# A helical minibinder against ribosomal protein bS16

The chemical problem at this site was to cover a long strip of aliphatic and aromatic side chains while accommodating the charged residues along its edges. The target was small ribosomal subunit protein bS16 from Rickettsiales, and an 83-residue minibinder met it with two helices. Nothing was measured in a lab: every structure and outcome here was a computed prediction.

Target sequence: MSVKIRLARVGRKKKPQYQIVVSDSRSPRDGSFIEKIGFYAPLLPKENENRFQYDFDKLLKWFNTGAIPTDPIIRLLSKDLNKEKLPQIIRSRFKM

Starting binder: GPEEENEIIVERVTKVLEKAWEELLEKDDEEAIWMFLRFFGKIMNILREMKKNPKNSKGTRKEARKLIKKLRKEVRKARRRKQ

Backbone model:
């Protein structure tokens, strides 16, 4: 049995928006999920910081337990966690 | 003192994570990116523990050094693999 991190379509017919959720790999794409960890609004401009948001601590928690991100999640993360953002995340959390 | 040593290991960890991430993104290898994120989570947890107990942190510094060494090894393995 495996746990996946995936996009779950929400809401309105002409405004695609997605929750970023952790679910059982056997669950339907639009079915139940264990936890919501973020949000993705593809219609927002790429420079809008609200376009792709997620709880980084929850993401890492689930990665540590073996959750498998789907291909769309991997692609979004690889674009979001660029070489400028990753050091900022580390320093902001461990500033002493 | 221990706080200076904590800052040194945080700087080292930052550089190692940054370089590993950059190298793995260039390969566009999903398994390698997934592997990195697991190590990143473990390292972040260790550094959080270090922040909670900054004067009693010799063990967490040692663990962090071990994990970044393991990460470097796994990155080299991933770079040698073909997709």
């Amino acid at each position: 049995m495996s746990v996946k991190i995936r996009l779950a379509r929400v809401g309105r017919k002409k405004k695609p928006q997605y929750q970023i959720v952790v679910s059982d790999s056997r669950s339907p794409r639009d079915g139940s999920f264990i936890e919501k960890i973020g949000f993705y609004a593809p219609l927002l401009p790429k420079e809008n910081e609200n376009r792709f948001q997620y709880d980084f601590d929850k993401l890492l928690k689930w990665f540590n337990t073996g959750a498998i991100p789907t291909d769309p999640i991997i692609r979004l993360l690889s674009k979001d966690l660029n070489k400028e953002k990753l050091p900022q995340i580390i320093r902001s959390r461990f500033k002493m | 003192g221990p706080e200076e040593e904590n800052e040194i290991i945080v700087e080292r960890v930052t550089k190692v994570l940054e370089k590993a991430w950059e190298e793995l993104l260039e390969k566009d290898d999903e398994e390698a990116i997934w592997m990195f994120l697991r190590f990143f989570g473990k390292i972040m947890n260790i550094l959080r523990e270090m922040k909670k107990n900054p004067k009693n942190s010799k063990g967490t510094r040692k663990e962090a050094r071990k994990l970044i060494k393991k990460l470097r090894k796994e990155v080299r393995k991933a770079r040698r693999r073909k997709q």

Binder helix 1 laid T14, L17, E18, W21 and L25 along the target's S78 to I90 stretch. Helix 2 ran from E30, beside target D71, through W34, L37, F40 and M44 to L47, against target F94. Each candidate was made from the template, meaning the best design so far, and compared with it. All binder residues discussed are numbered 51 or lower, and all target residues 56 or higher.

## The ends of helix 2 and the charged rim

E30D+L47I raised the predicted affinity. E30 had held its negative charge near target D71, whereas the shorter aspartate avoided that approach in this model and still touched I74. Isoleucine kept the contact with F94, which binder V13 and L17 now reached too. Either reduced repulsion or better packing could have been responsible, and both substitutions entered the template.

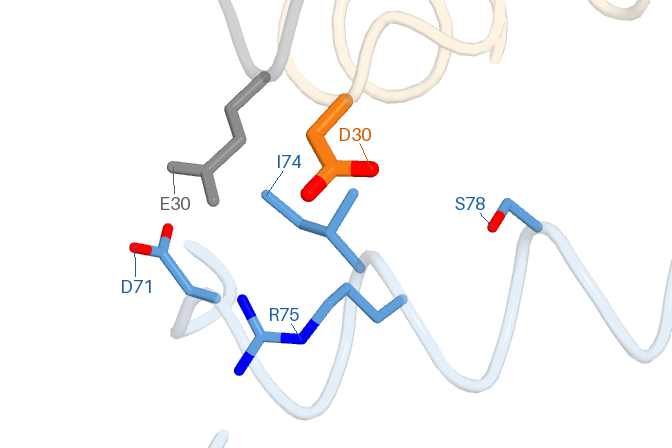
E30D beside target D71, I74 and R75, with the old side chain gray, the new one orange and target residues blue. Throughout, dashed lines are the polar contacts of just the one model drawn; the discussion ignores those that don't recur across predictions.

With E18T+R38L, modelled binding weakened. E18 had rested on target P87 and formed a salt bridge with R91, and threonine exchanged both for a contact with K83. Position 38 stayed marginal, grazing N64 before and F63 afterwards. The losses at 18 seemed the likelier cause, though the two substitutions were not separated.

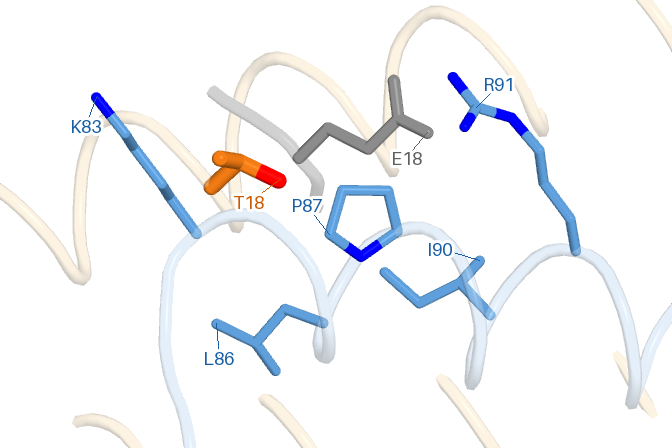
E18T with target K83, P87 and R91.

## The central hydrophobic strip

The W21M+L37Y candidate was expected to bind far less tightly than the template. W21 had lain against target L81 and L86 and hydrogen-bonded to the backbone of L81 and N82, while L37 touched F63. No reliable pose emerged to show new contacts. Methionine lacks the indole's broad face and NH donor, and tyrosine adds bulk and a hydroxyl, so either could have spoiled the fit.

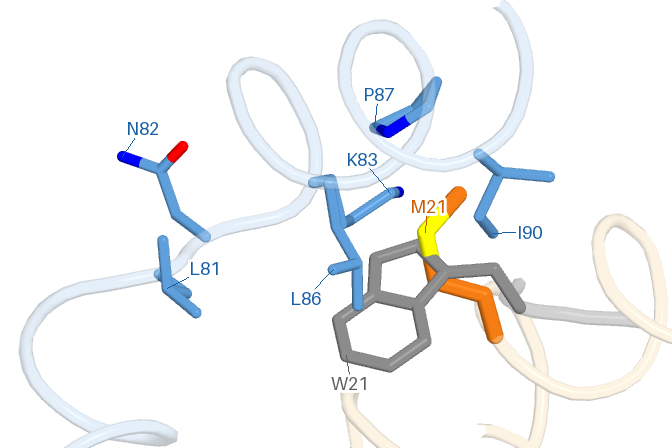
W21M among target L81, N82 and L86.

## The target's C-terminal patch and the helix 1 face

On introducing I47E+K51M, we saw much looser predicted binding. I47 had covered target F94, and K51 had touched M96 while hydrogen-bonding to the backbone of R93 and K95. The candidate could not be placed with confidence. Plausibly a carboxylate suited the phenyl ring poorly, and methionine could not replace lysine as a side-chain donor.

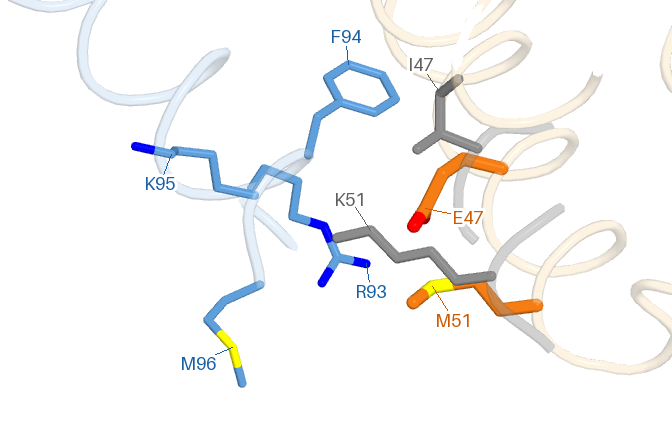
I47E+K51M near target R93, F94, K95 and M96.

For E11P+L25M, computed affinity fell steeply. In the template, E11 paired with target R91 and L25 leaned on N82 and K83, but their replacements had no dependable placement. Proline inside a helix removes a backbone hydrogen bond, making it my first suspect without clearing the methionine.

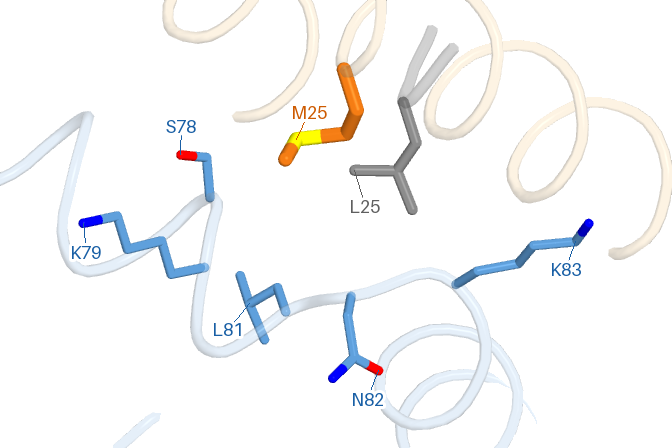
L25M beside target S78, N82 and K83.

The predicted outcome of V10F was a loss of binding. Valine had touched both target F94 and M96, whereas phenylalanine kept only F94. Binder L17 also lost F94, although K51 gained it. The larger ring probably disturbed packing that several side chains shared.

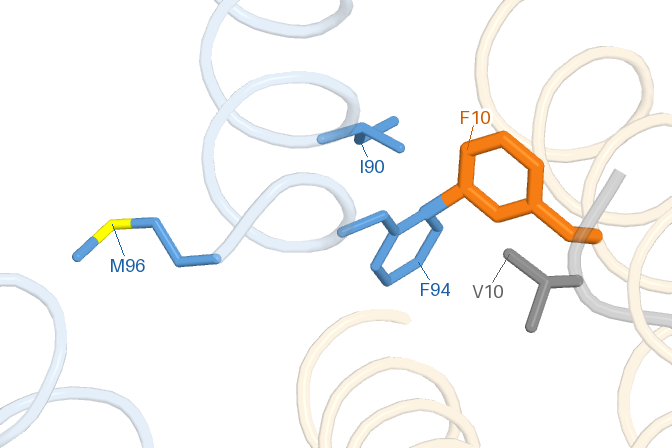
V10F with target I90, F94 and M96.

K15A+L25G sharply lowered the expected affinity. K15 had only brushed target R91, while L25 had covered N82 and K83, and the new complex was too uncertain to read. Glycine removes the side chain and favors helix poorly, so I suspected position 25 more than 15.

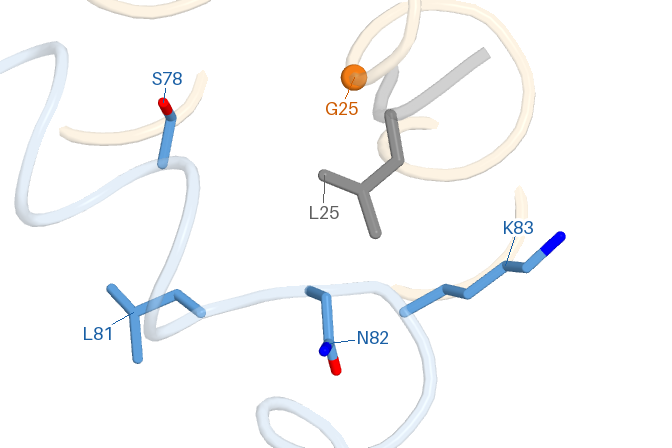
L25G near target S78, L81, N82 and K83.

With K15V+L17Y, predicted binding weakened greatly. Unlike the peripheral K15, L17 had sat against target I90 and F94. No trustworthy pose remained, but tyrosine may have been too large and polar for that space, and valine's modest helix propensity could have added to the cost.

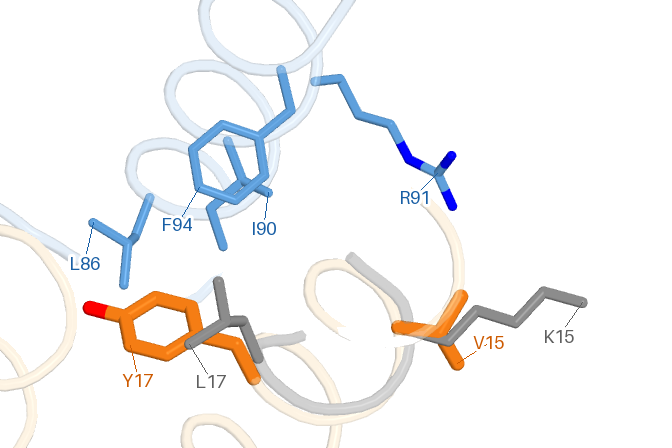
K15V+L17Y laid onto the template's pose, with target L86, I90, R91 and F94.

The I47A candidate was predicted to bind less tightly than the template. Alanine still reached target F94, but binder F40 lost that ring and W21 lost its hydrogen bond to N82. As a lone substitution, it suggested that position 47 needed more nonpolar surface than a methyl group offers.

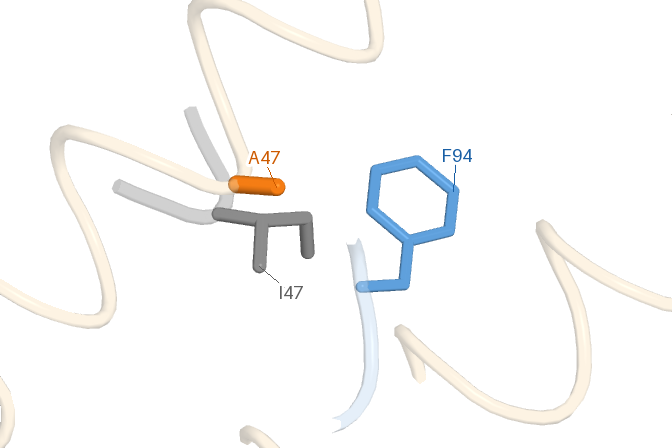
I47A against target F94.

## The middle of helix 2

When E18Y+W34Y went in, the model showed far looser binding. W34 had spanned target F63, I68, P69 and I74, and E18 had engaged P87 and R91. Neither tyrosine could be located reliably. The smaller ring at 34 may have covered its patch less well, while the one at 18 gave up a charge for considerable bulk.

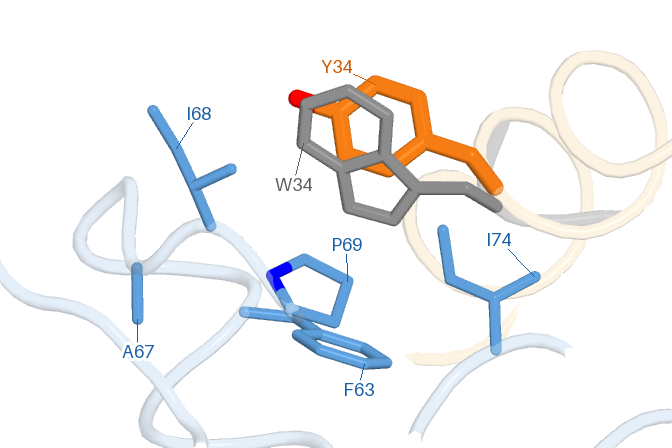
W34Y superimposed on the template's pose, with target F63, I68, P69 and I74.

For L37M, predicted affinity dropped far below the template's. Leucine had packed against target F63, and with methionine no convincing complex formed. That contact alone did not explain so large an effect, though leucine's branched shape may have mattered.

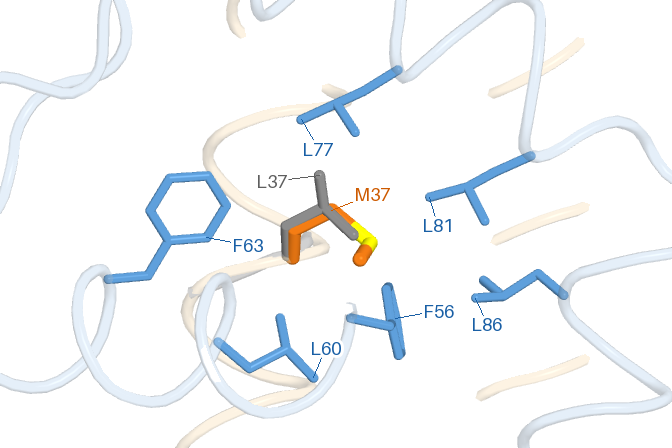
L37M laid onto the template's pose, among target L60, F63, L77 and L81.

The computed outcome of K42P+M44I was a large loss of binding. The backbone of K42 had hydrogen-bonded to target N64, and M44 had bridged L60 and F94. The candidate's pose was unresolved. Proline could have distorted helix 2, and the shorter, beta-branched isoleucine might not have matched methionine's reach.

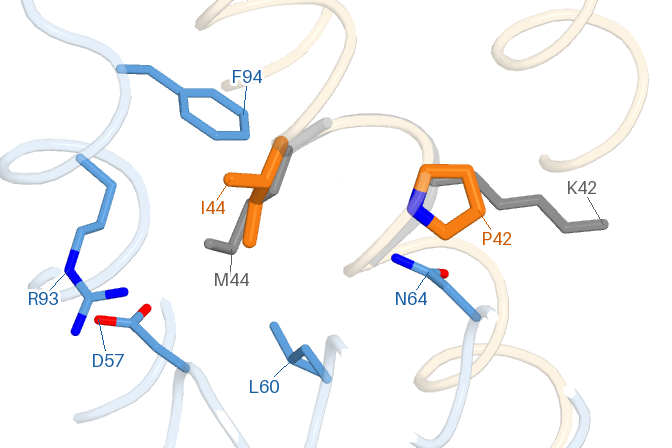
K42P+M44I overlaid on the template's pose, with target L60, N64 and F94.

G41A raised the predicted affinity greatly. Glycine had offered only a backbone hydrogen bond to target N64, and alanine kept it while setting a methyl group against L60 and F63. Some packing elsewhere receded, including that of binder L37 on F63. The methyl probably filled a small hydrophobic gap and may also have steadied the helix. This candidate became the template.

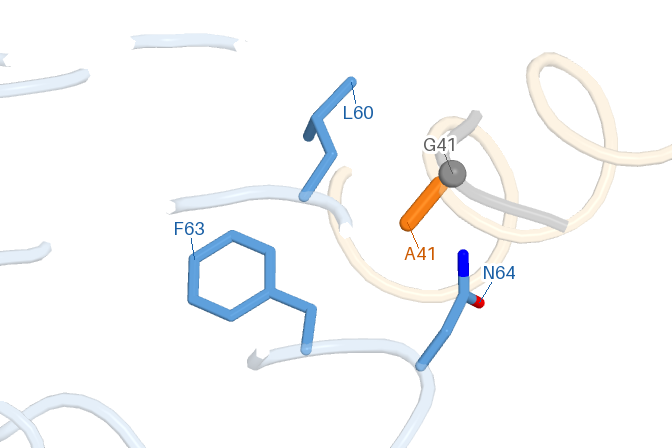
G41A with target L60, F63 and N64.

## Helix 1 beside target R91

With E18K+K42D, modelled binding weakened severely. E18 had formed the salt bridge to target R91, and K42 had met N64 through its backbone. Both charges were reversed, and no pose was credible. Lysine facing arginine was a likely penalty, as was aspartate's poor fit to a helix.

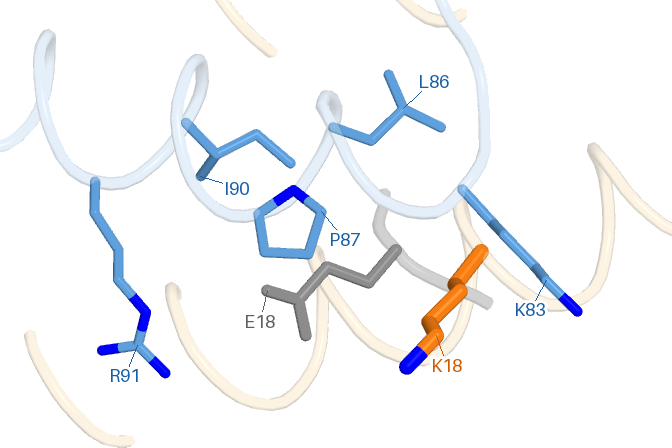
E18K near target K83, P87 and R91.

The E11A+E18I candidate was expected to bind more tightly than the template. E11 by then only skimmed target R91, and alanine made no lasting contact. Isoleucine surrendered the salt bridge but lay against P87, I90 and R91, and binder W21 also gained P87. Nonpolar packing apparently could replace the ion pair, although E11A may have contributed. Both substitutions were carried forward.

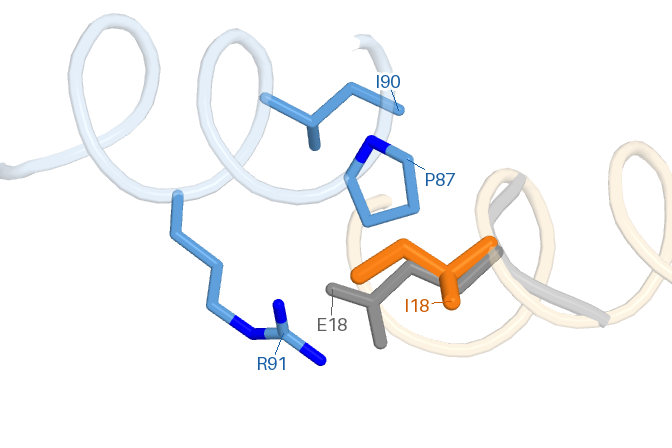
E18I against target P87, I90 and R91.

## The strip and its margins

Introducing L37V gave much looser predicted binding. In this template, leucine made only glancing contact with target F63, L77 and L81, yet valine left the complex undefined. Those light contacts did not account for the loss. Together with L37M, it suggested a need for leucine's particular shape, perhaps in supporting neighboring side chains.

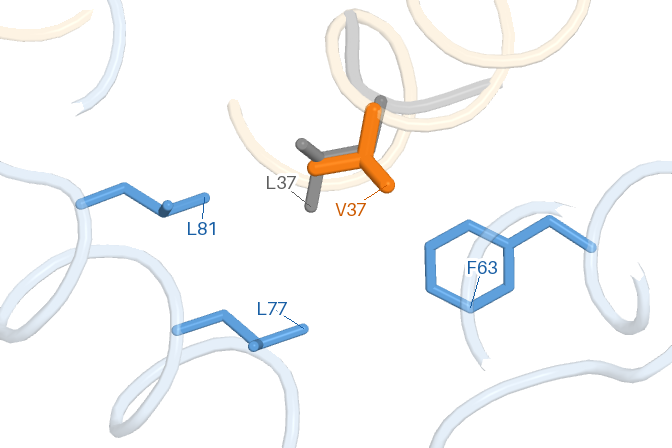
L37V laid onto the template's pose, with target F63, L77 and L81.

For E22S, computed affinity stayed about level. Glutamate had scarcely reached target K83 and serine found no steady partner, so there was probably little to lose. The template kept E22.

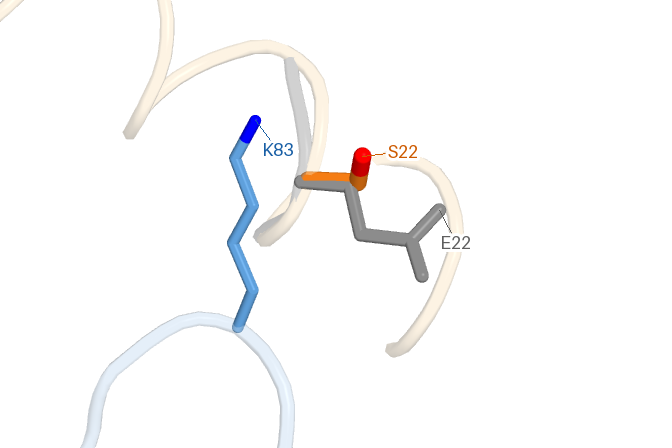
E22S beside target K83.

The predicted outcome of T14S+I47K was a heavy loss of binding. Position 14 shifted from target I90 to F94. Lysine still touched F94 and added a hydrogen bond to the R93 backbone, but binder E7 and V10 both lost M96. Losing threonine's methyl, or putting a positive charge on a hydrophobic patch flanked by basic residues, may have outweighed the new bond.

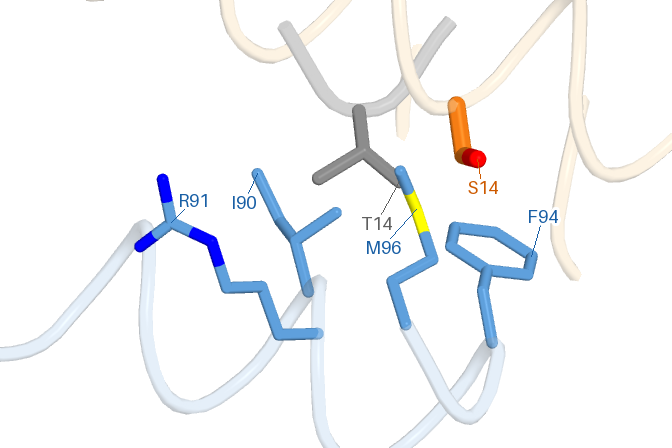
T14S with target I90, R91, F94 and M96.

## The whole interface

The best design overall carried E11A+E18I+E30D+G41A+L47I. It was predicted to bind far better than the starting binder, with a confidently modelled interface.

Final binder: GPEEENEIIVARVTKVLIKAWEELLEKDDDEAIWMFLRFFAKIMNIIREMKKNPKNSKGTRKEARKLIKKLRKEVRKARRRKQ

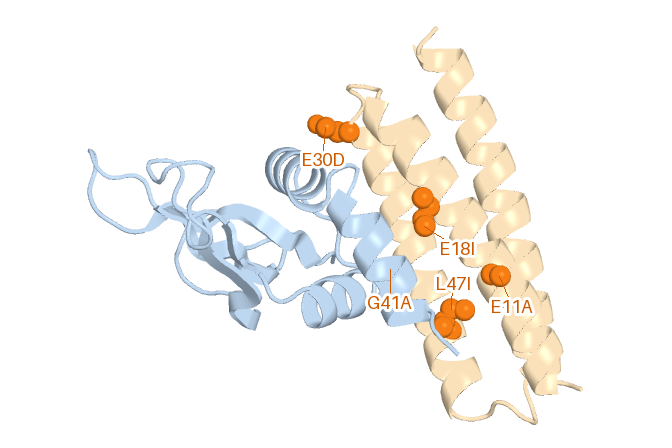
The final complex, with the target pale blue, the binder pale orange and side chains that differ from the start as orange spheres.

The predictions favored a continuous, closely fitted hydrophobic face. On helix 1, V10, V13, T14, L17 and I18 covered the target's P87 to M96 stretch, while W21 and L25 held the region around N82. On helix 2, aromatic W34 and F40 covered broad patches, and M44 and I47 met target F94. Single substitutions gave the firmest guidance: alanine over glycine at 41, leucine over methionine or valine at 37, valine over phenylalanine at 10, and isoleucine over alanine at 47.

Charged side chains were accommodated at the ends of this face. Binder K51 reached the target backbone, and D30 paired with target R75, although it sat near D71 in the final model. On the weaker evidence of paired substitutions, the predictions favored keeping both tryptophans and avoiding charge at 47, lysine opposite target R91, tyrosine in place of the leucines at 17 and 37, and proline or glycine within the contacting helices.